The target is a small DUF2508 family protein from Eubacteriales, or possibly one domain of it. Its binding site is almost entirely helical, with a short stretch of loop, and mixes nonpolar patches with charged side chains. The binder is an antibody Fv. All structures here are computed, and every statement about binding is a prediction drawn from a modeled interface rather than a measurement.

Target sequence: MKIKDAAPVQDSRKQQLLEDIARTKSALDRAYSNFENVIDPDLIDSSIYELQSIQMRYRFLLRQASLLEESS

Starting Fv: VH: QVQLLESGGKLVKPGGSLRLSCAASGFRFRYNGMIWIRQAPGKGLEWISYINSDGSNTIYADSLMGRFTISRDNAKNSLYLQMNSLRTEDTAVYYCARGQGFDNSLFLSLGGLEHWGQGTLVTVSS VL: DIVMTQSPLSLPVTPGEPASISCRSSQSPSKKDSSLYKEWYLQKPGQSPQLLIYLISLRDSGVPDRFSGSGSGTDFTLKISRVEAEDAGVYYCMQGLEDSATFGGGTKVEIK

Backbone model:
Amino acid sequence: MKIKDAAPVQDSRKQQLLEDIARTKSALDRAYSNFENVIDPDLIDSSIYELQSIQMRYRFLLRQASLLEESS
Amino acid sequence: QVQLLESGGKLVKPGGSLRLSCAASGFRFRYNGMIWIRQAPGKGLEWISYINSDGSNTIYADSLMGRFTISRDNAKNSLYLQMNSLRTEDTAVYYCARGQGFDNSLFLSLGGLEHWGQGTLVTVSS
Amino acid sequence: DIVMTQSPLSLPVTPGEPASISCRSSQSPSKKDSSLYKEWYLQKPGQSPQLLIYLISLRDSGVPDRFSGSGSGTDFTLKISRVEAEDAGVYYCMQGLEDSATFGGGTKVEIK
Repeated sequence: MKIKDAAPVQDSRKQQLLEDIARTKSALDRAYSNFENVIDPDLIDSSIYELQSIQMRYRFLLRQASLLEESS
Repeated sequence: QVQLLESGGKLVKPGGSLRLSCAASGFRFRYNGMIWIRQAPGKGLEWISYINSDGSNTIYADSLMGRFTISRDNAKNSLYLQMNSLRTEDTAVYYCARGQGFDNSLFLSLGGLEHWGQGTLVTVSS
Repeated sequence: DIVMTQSPLSLPVTPGEPASISCRSSQSPSKKDSSLYKEWYLQKPGQSPQLLIYLISLRDSGVPDRFSGSGSGTDFTLKISRVEAEDAGVYYCMQGLEDSATFGGGTKVEIK
């Protein structure tokens, strides 16, 4: 039962999802800053993989947020 | 420090052509999608084009009717907008902007447009 | 084509008072994932636009917490809890889609 007066459960999922998105965006910004500063070719490649991984998680979280909006 | 600087805006007659440039510095340009946005005098903002990091994906506003071409030269850290068949309604300040995220094959909006140039004025008048 | 309707067009505000700007899209966002790609920009006089809010309610880095965004479906709102003099300018909403973006017509906020 996901009813509006039981909103604490629905709000908790939405709140957690928004926090995860914000945290992932912060991680993306930090990883991007690292990517801009590395010089060694292996570290550049490593940082590119890291950025790609974080961006995939970010897109996943955005998709989950979109689905939650549709179900409400 | 991210910097974007547009250039090439000038007075052009209707039917003419013009190429705008956007010089990028302070970041590894070749890993970012780029956007052109324009603003007619006294009017609002209009998104007009997007290009992804390697130039393999380009998107245009339908209002351009195929008259503009976005391109980039990653070796020169430069973004371009080729404008053909110019009309008086193309008169605007043209901004370049960097999308958030890296190596974007997706359109803007993933994190908003944090970085804009100062704009270059294109005037189309007889 | 999507049309973004922004209201009010002009908003004179006394310093320290709240302000609210709304934006409505002409089409339902259920067509795509577009329900999330809602942003707010401020263009101060003589300057380029600056990002304030993205993903409906997330503040860009350095944006004061007196700015808040909300909305769902076709409607979204920017609120300023206590307007300050540096908040003057034209505010634009934006709706992003997978392959396009549309700005609202703008709201001019003037400090009285």

The prefixes H: and L: mark the heavy and light chains, and target residues have no prefix. Numbering runs sequentially along each chain instead of following an antibody scheme.

In the starting complex, H:R28 of CDR-H1 hydrogen-bonds to the backbone of F35 and V38 and lies against F35, E36 and I44. H:Y31 rests on F35 and I48, and H:N32 hydrogen-bonds to Y32. From CDR-H3, H:Q100 hydrogen-bonds to K25, while H:F102 meets Y32, L51 and Q52. In the light chain, L:L36 covers L62, A65 and S66, L:L55 also touches L62, and the framework residue L:Y54 leans on K25. This design is the first reference, the best so far, on which each new design is built and against which it is judged.

The substitution H:Y31→T is predicted to weaken binding. The tyrosine ring offers a broad surface to F35 and I48, and with threonine the model cannot place the Fv reliably. A short, branched side chain probably cannot cover this nonpolar pair. The reference keeps its tyrosine.

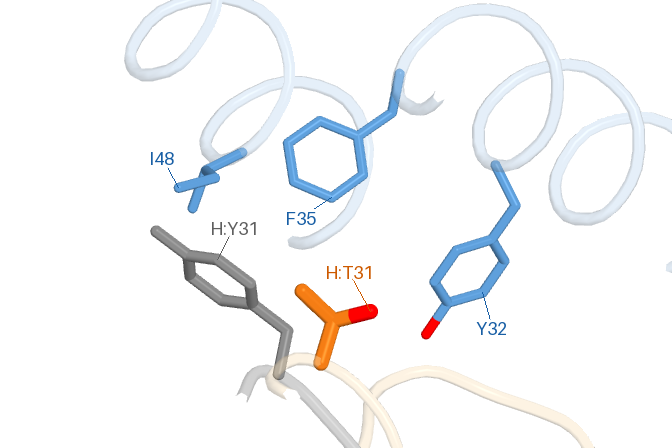
H:Y31→T beside Y32, F35 and I48, with the old side chain in gray, the new in orange and the target's residues in blue. In every panel, a dashed line is a polar contact in that particular model; the discussion ignores those that don't recur across predictions.

H:F102→L brings a large predicted gain. The phenylalanine lies against Y32, L51 and Q52, whereas leucine settles among F35, I48 and L51, a wholly nonpolar set, and keeps the backbone hydrogen bond to Q55. Elsewhere, H:L110 comes to rest on Q55 and Y58, and L:K32 forms a salt bridge with E70. The smaller, more flexible side chain seems to fit this patch better than a rigid ring. This design becomes the reference.

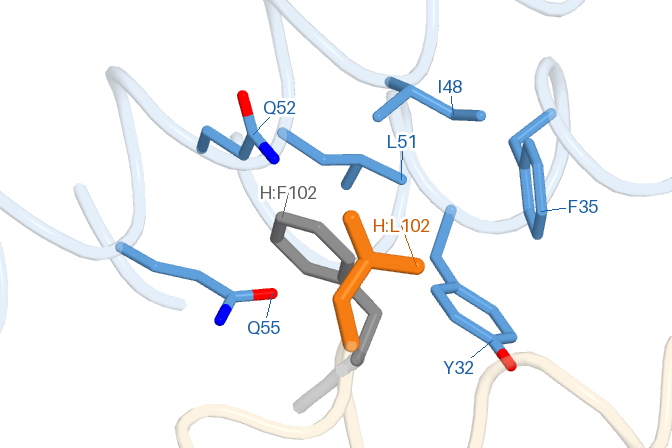
H:F102→L with Y32, F35, I48, L51, Q52 and Q55.

With H:Q100→K, H:L108→Q and L:S35→K together, the Fv is far less likely to bind, by the model. H:Q100 gives up its hydrogen bond to K25, and the lysine finds no lasting partner. H:Q108 reaches R59, while L:K35 only grazes E70. The whole Fv shifts, gaining a salt bridge from L:D33 to R63 but losing the hydrogen bond from H:N32 to Y32. A positive charge replacing the partner of K25 is a plausible liability, though this design cannot separate the three effects.

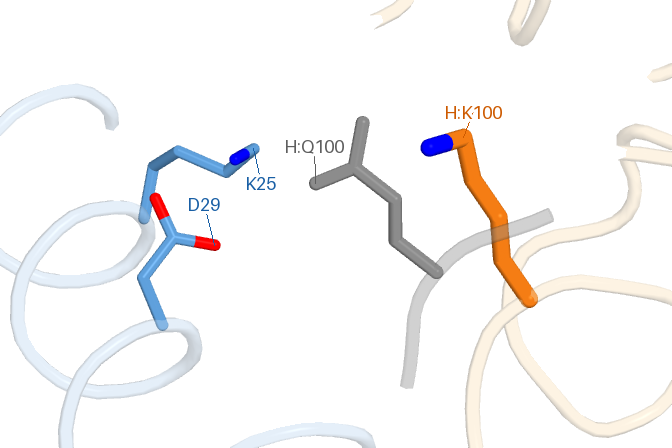
H:Q100→K with K25 and D29.

The combination of H:Y31→T, L:L36→M and L:L55→F is far inferior by the score. It alters the cover over F35 and I48 along with both leucines on L62, those of CDR-L1 and CDR-L2, and no dependable binding geometry emerges. The threonine is already unfavorable alone. The larger loss here suggests that the longer methionine or the bulkier phenylalanine adds a cost.

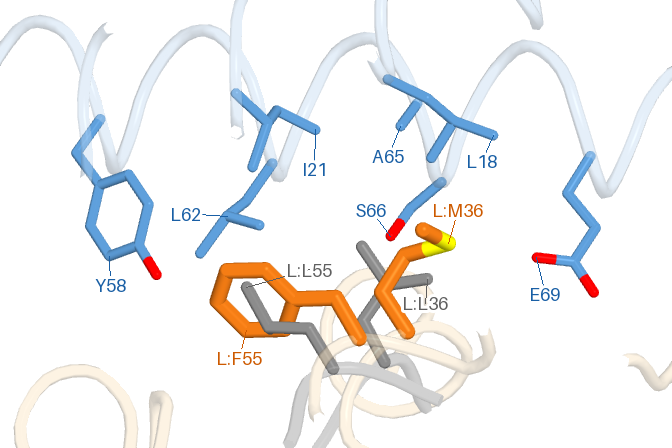
L:L36→M and L:L55→F with L18, I21, Y58, L62, A65, S66 and E69.

H:L108→Q, L:D33→E and L:L55→I are together predicted to strengthen binding. In CDR-L1, the aspartate only brushes R63 and S66, but the longer glutamate lies against R63. Isoleucine preserves the nonpolar contact with L62, and H:Q108, replacing a leucine with no regular partner, just reaches R59. Two salt bridges appear in CDR-H3, from H:R98 to E36 and from H:E114 to K25, while H:Q100 releases K25. Better charge pairing may account for the gain, but no single substitution can claim it. All three pass into the new reference.

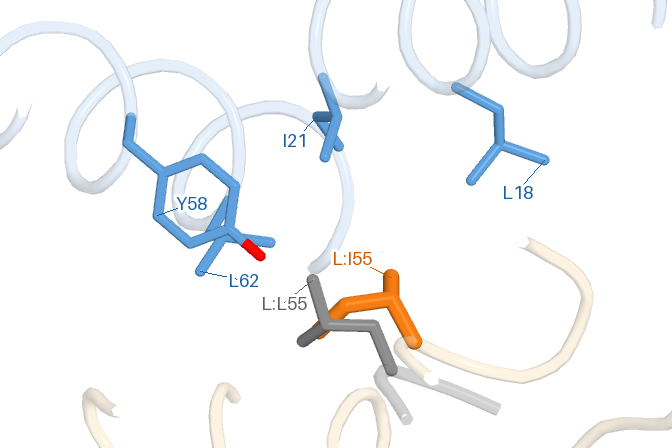
L:L55→I with L18, I21, Y58 and L62.

A large predicted loss follows H:R98→E, H:S109→I and L:K32→Y. Reversing the charge at H:98 removes the salt bridge with E36 and leaves the glutamate unpartnered. L:Y32 lies on S66 and E70 but cannot form the lysine's salt bridge, and H:I109 loses the serine's faint contact with Y58. Giving up two ion pairs with the target's acidic residues is a likely cause, though their shares are unknown.

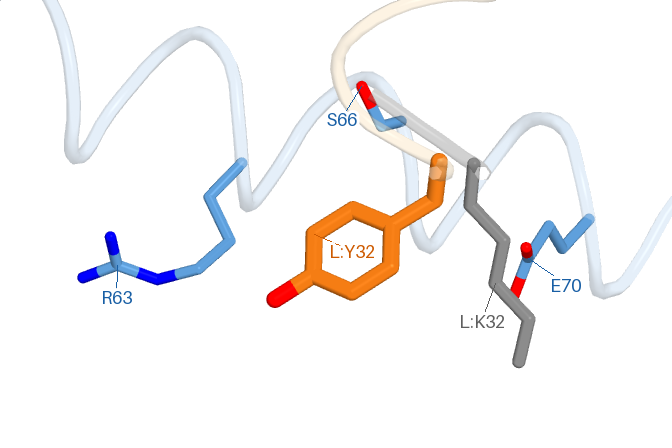
L:K32→Y with R63, S66 and E70.

The design carrying H:G26→K, H:R28→S and L:E33→N is predicted to bind much more weakly. The model finds no convincing placement for it. In the reference, H:G26 hardly touches E36 and L:E33 rests on R63, while H:R28 both bonds to the backbone of F35 and V38 and lies across F35 and I44. Serine has neither the reach nor the multiple hydrogen-bond donors of arginine, making it the leading suspect among the three.

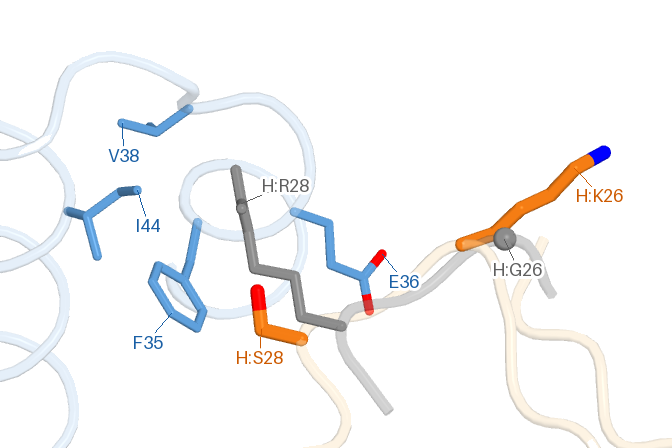
H:R28→S and H:G26→K with F35, E36, V38 and I44.

Pairing H:L102→T with H:L110→V makes binding far less likely, by the model. Both shorten a leucine in CDR-H3. H:T102 only skims Y32, L51, Q52 and Q55, where leucine sits firmly on F35, I48 and L51. H:V110 loses the contacts with L28, Q55 and Y58. The loop apparently needs nonpolar reach at one or both positions, and a new backbone hydrogen bond from H:G101 to Y32 does not make up for it.

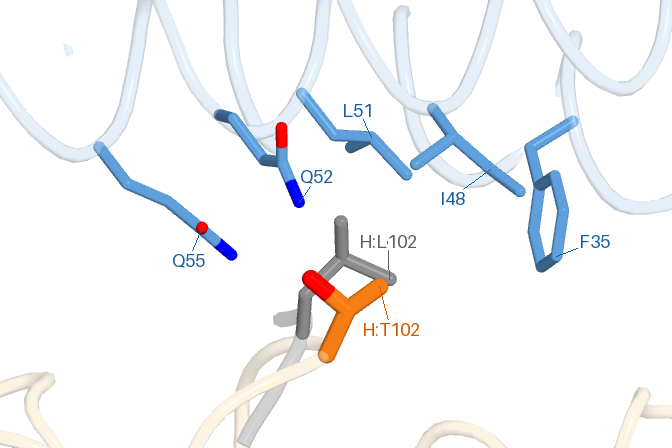
H:L102→T with F35, I48, L51, Q52 and Q55.

H:R28→S combined with L:L58→E gives a large predicted loss. Again the complex has no trustworthy geometry. Besides removing the arginine's hold near the target's loop, this design puts a charge where L:L58 of CDR-L2 covers L18, I21 and A22. A carboxylate is costly to bury against such nonpolar residues, so either substitution could be responsible.

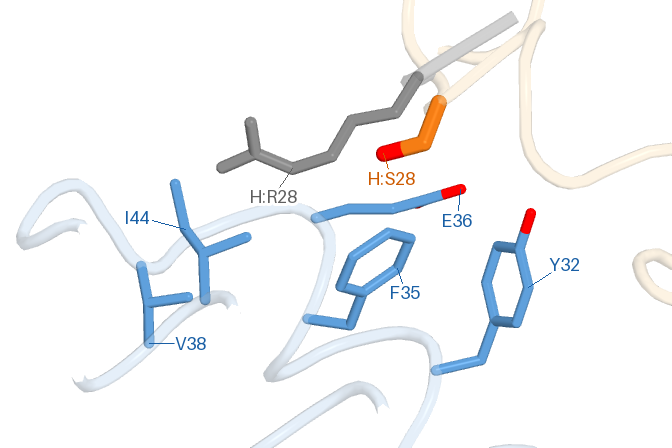
H:R28→S, laid onto the reference's pose, with Y32, F35, E36, V38 and I44.

The design with H:L106→F and L:K32→S is superior by the score. Neither leucine nor phenylalanine at H:106, in CDR-H3, keeps contact with the target. The serine gives up the salt bridge to E70 and only brushes S66, while its neighbor L:E33 gains a contact with L62. These small changes do not readily explain the gain, but they suggest that the E70 salt bridge is dispensable. Both substitutions are kept, and this design is now the reference.

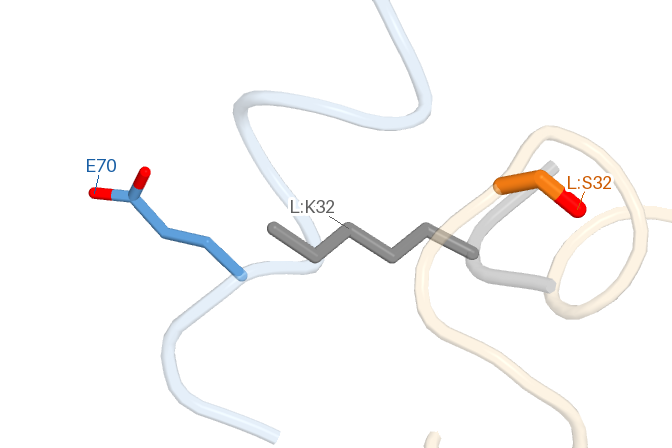
L:K32→S with E70.

On its own, H:Q100→K is predicted to weaken binding greatly. The glutamine has no persistent target contact in this reference, and the lysine only grazes D29. In the light chain, both L:E33 and L:Y37 lose contact with L62. The lysine may disturb how the Fv sits, which would show how a position with no contact of its own can still be sensitive.

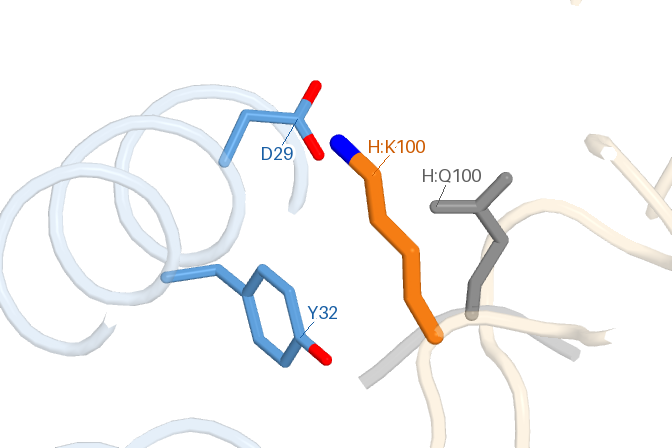
H:Q100→K with D29 and Y32.

The set H:N57→S, H:Q100→K and L:D60→A is far inferior by the score. H:57 in CDR-H2 and L:60 in CDR-L2 stay clear of the target before and after. H:K100 now forms a salt bridge with D29 and lies on Y32, but it also approaches the like charge of K25. Meanwhile H:N32 and H:R98 lose hold of Y32, and H:L102 leaves F35. The new ion pair seems to come at the expense of established contacts.

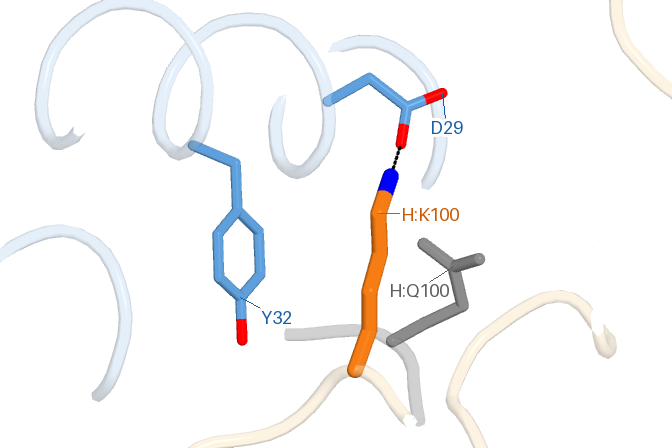
H:Q100→K with D29 and Y32.

H:N57→S and H:Q100→K as a pair yield a large predicted loss. The serine makes no contact, and the lysine again sits near both D29 and K25 while touching Y32. H:R98 loses Y32 and L:E33 loses L62, although L:S32 gains a hydrogen bond to E70. Keeping the aspartate at L:60 therefore offers no rescue.

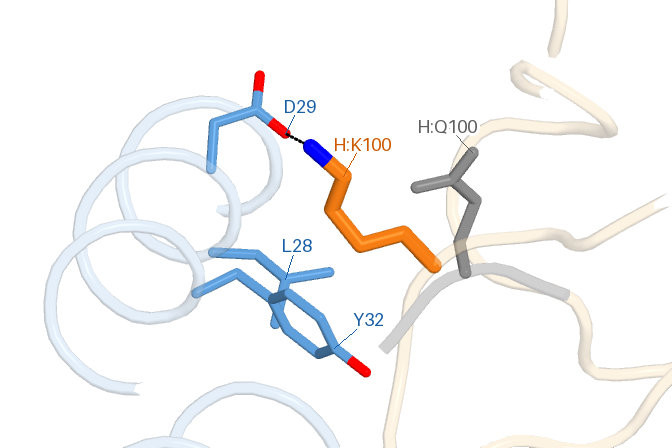
H:Q100→K with L28, D29 and Y32.

With H:Q100→K and L:D60→A, the model rates binding as much less likely. The alanine stays away from the target, the lysine bridges to D29 close to K25, and the same contacts of H:R98 and L:E33 disappear. Since the lysine alone produces a large loss, neither accompanying substitution is needed to explain these results.

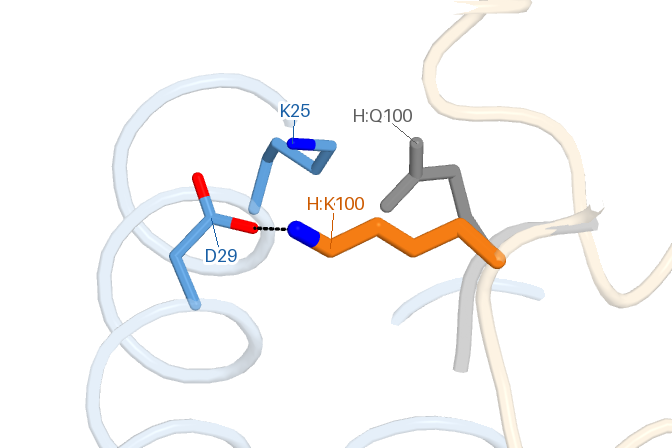
H:Q100→K with K25 and D29.

H:E114→Y is predicted to weaken binding sharply. The glutamate forms a salt bridge with K25, despite lying near the like charge of D29, whereas tyrosine makes only glancing contact with either. L:L58 also slips off L18. Here the attraction to K25 appears to be worth more than relief from D29, and the reference retains its glutamate.

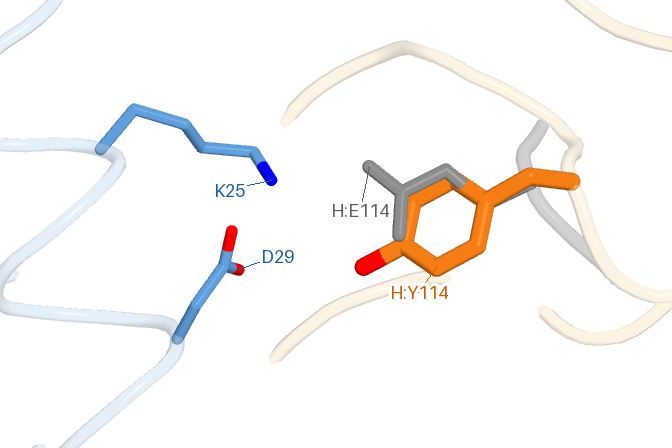
H:E114→Y with K25 and D29.

H:L102→T by itself incurs a large predicted loss. Threonine touches Y32 and L51 and adds hydrogen bonds, through its backbone to Y32 and its side chain to Q55, but it no longer reaches F35 or I48. H:R98 also loses Y32. Extra polar bonds evidently do not replace the nonpolar fit. Of the three residues tried here, only leucine engages F35, I48 and L51 together.

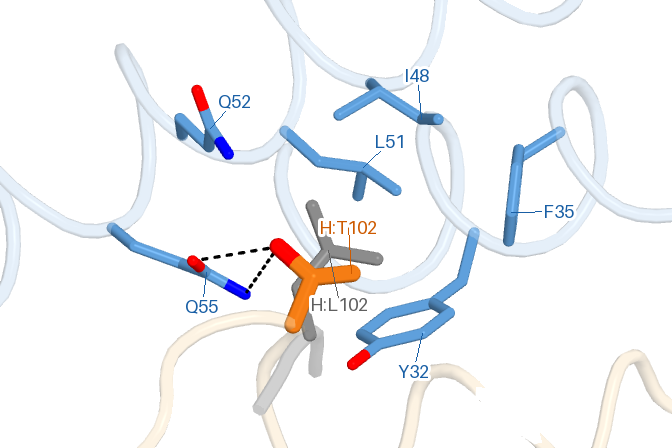
H:L102→T with Y32, F35, I48, L51, Q52 and Q55.

The Fv bearing H:G26→P, H:Q100→K and L:S35→K is less likely to bind, by the model. Proline, like glycine, scarcely touches E36, and L:K35 trades a faint contact with E69 for one with E70. H:K100 again pairs with D29 near K25, L:E33 loses L62, and L:S32 bonds to E70. The loss is milder than in the other designs with H:K100, for reasons the contacts leave unclear. The reference stands.

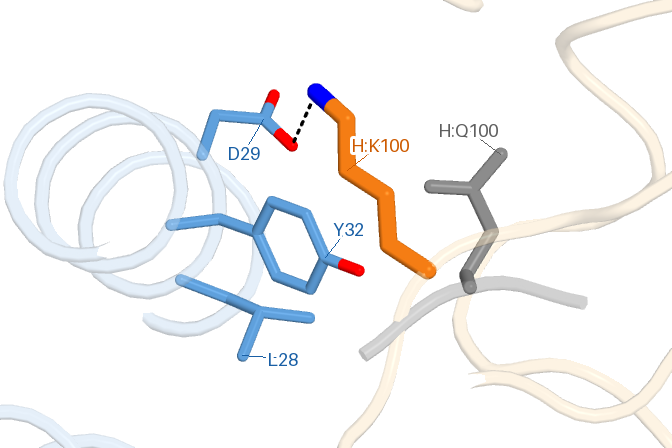
H:Q100→K with L28, D29 and Y32.

The best design overall carries H:F102→L, H:L106→F, H:L108→Q, L:K32→S, L:D33→E and L:L55→I. Its interface is modeled with confidence, and it is predicted to bind far better than the starting Fv.

Its sequence: VH: QVQLLESGGKLVKPGGSLRLSCAASGFRFRYNGMIWIRQAPGKGLEWISYINSDGSNTIYADSLMGRFTISRDNAKNSLYLQMNSLRTEDTAVYYCARGQGLDNSFFQSLGGLEHWGQGTLVTVSS VL: DIVMTQSPLSLPVTPGEPASISCRSSQSPSKSESSLYKEWYLQKPGQSPQLLIYIISLRDSGVPDRFSGSGSGTDFTLKISRVEAEDAGVYYCMQGLEDSATFGGGTKVEIK

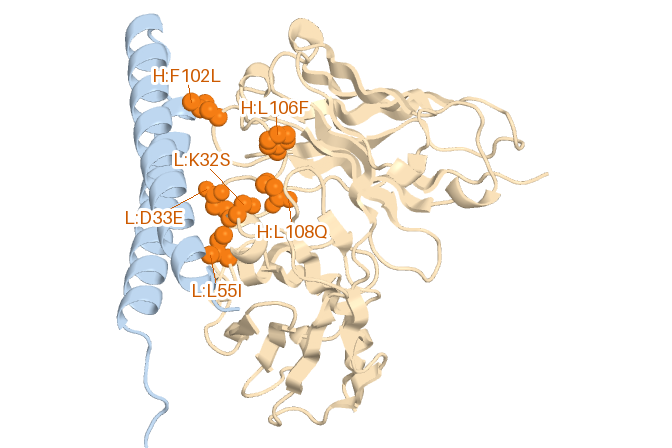
The whole final complex, with the target in pale blue, the binder in pale orange and the side chains that differ from the start as orange spheres.

For this target, the predictions favor close nonpolar cover of F35, I48 and L51, supplied by a leucine at H:102 and an aromatic ring at H:31. They favor an acidic side chain at H:114 to meet K25. Single substitutions support each of these choices. The evidence for arginine at H:28, holding the backbone of F35 and V38, and at H:98, pairing with E36, comes only from combined changes. The same is true of the light chain's aliphatic side chains, L:L36 and L:I55 on L62 and L:L58 on L18, I21 and A22. The best design also keeps H:N32 bonded to Y32, L:Y54 on K25, L:Y37 on L62 and L:E33 against L62 and R63.

The predictions disfavor threonine at H:31 or H:102, phenylalanine at H:102, and tyrosine in place of the charge at H:114. Lysine at H:100 accompanies a predicted loss every time, even when it pairs with D29. A salt bridge to E70 appears optional, and added polar contacts seem to be a poor trade when they cost the binder its fit on the nonpolar patches.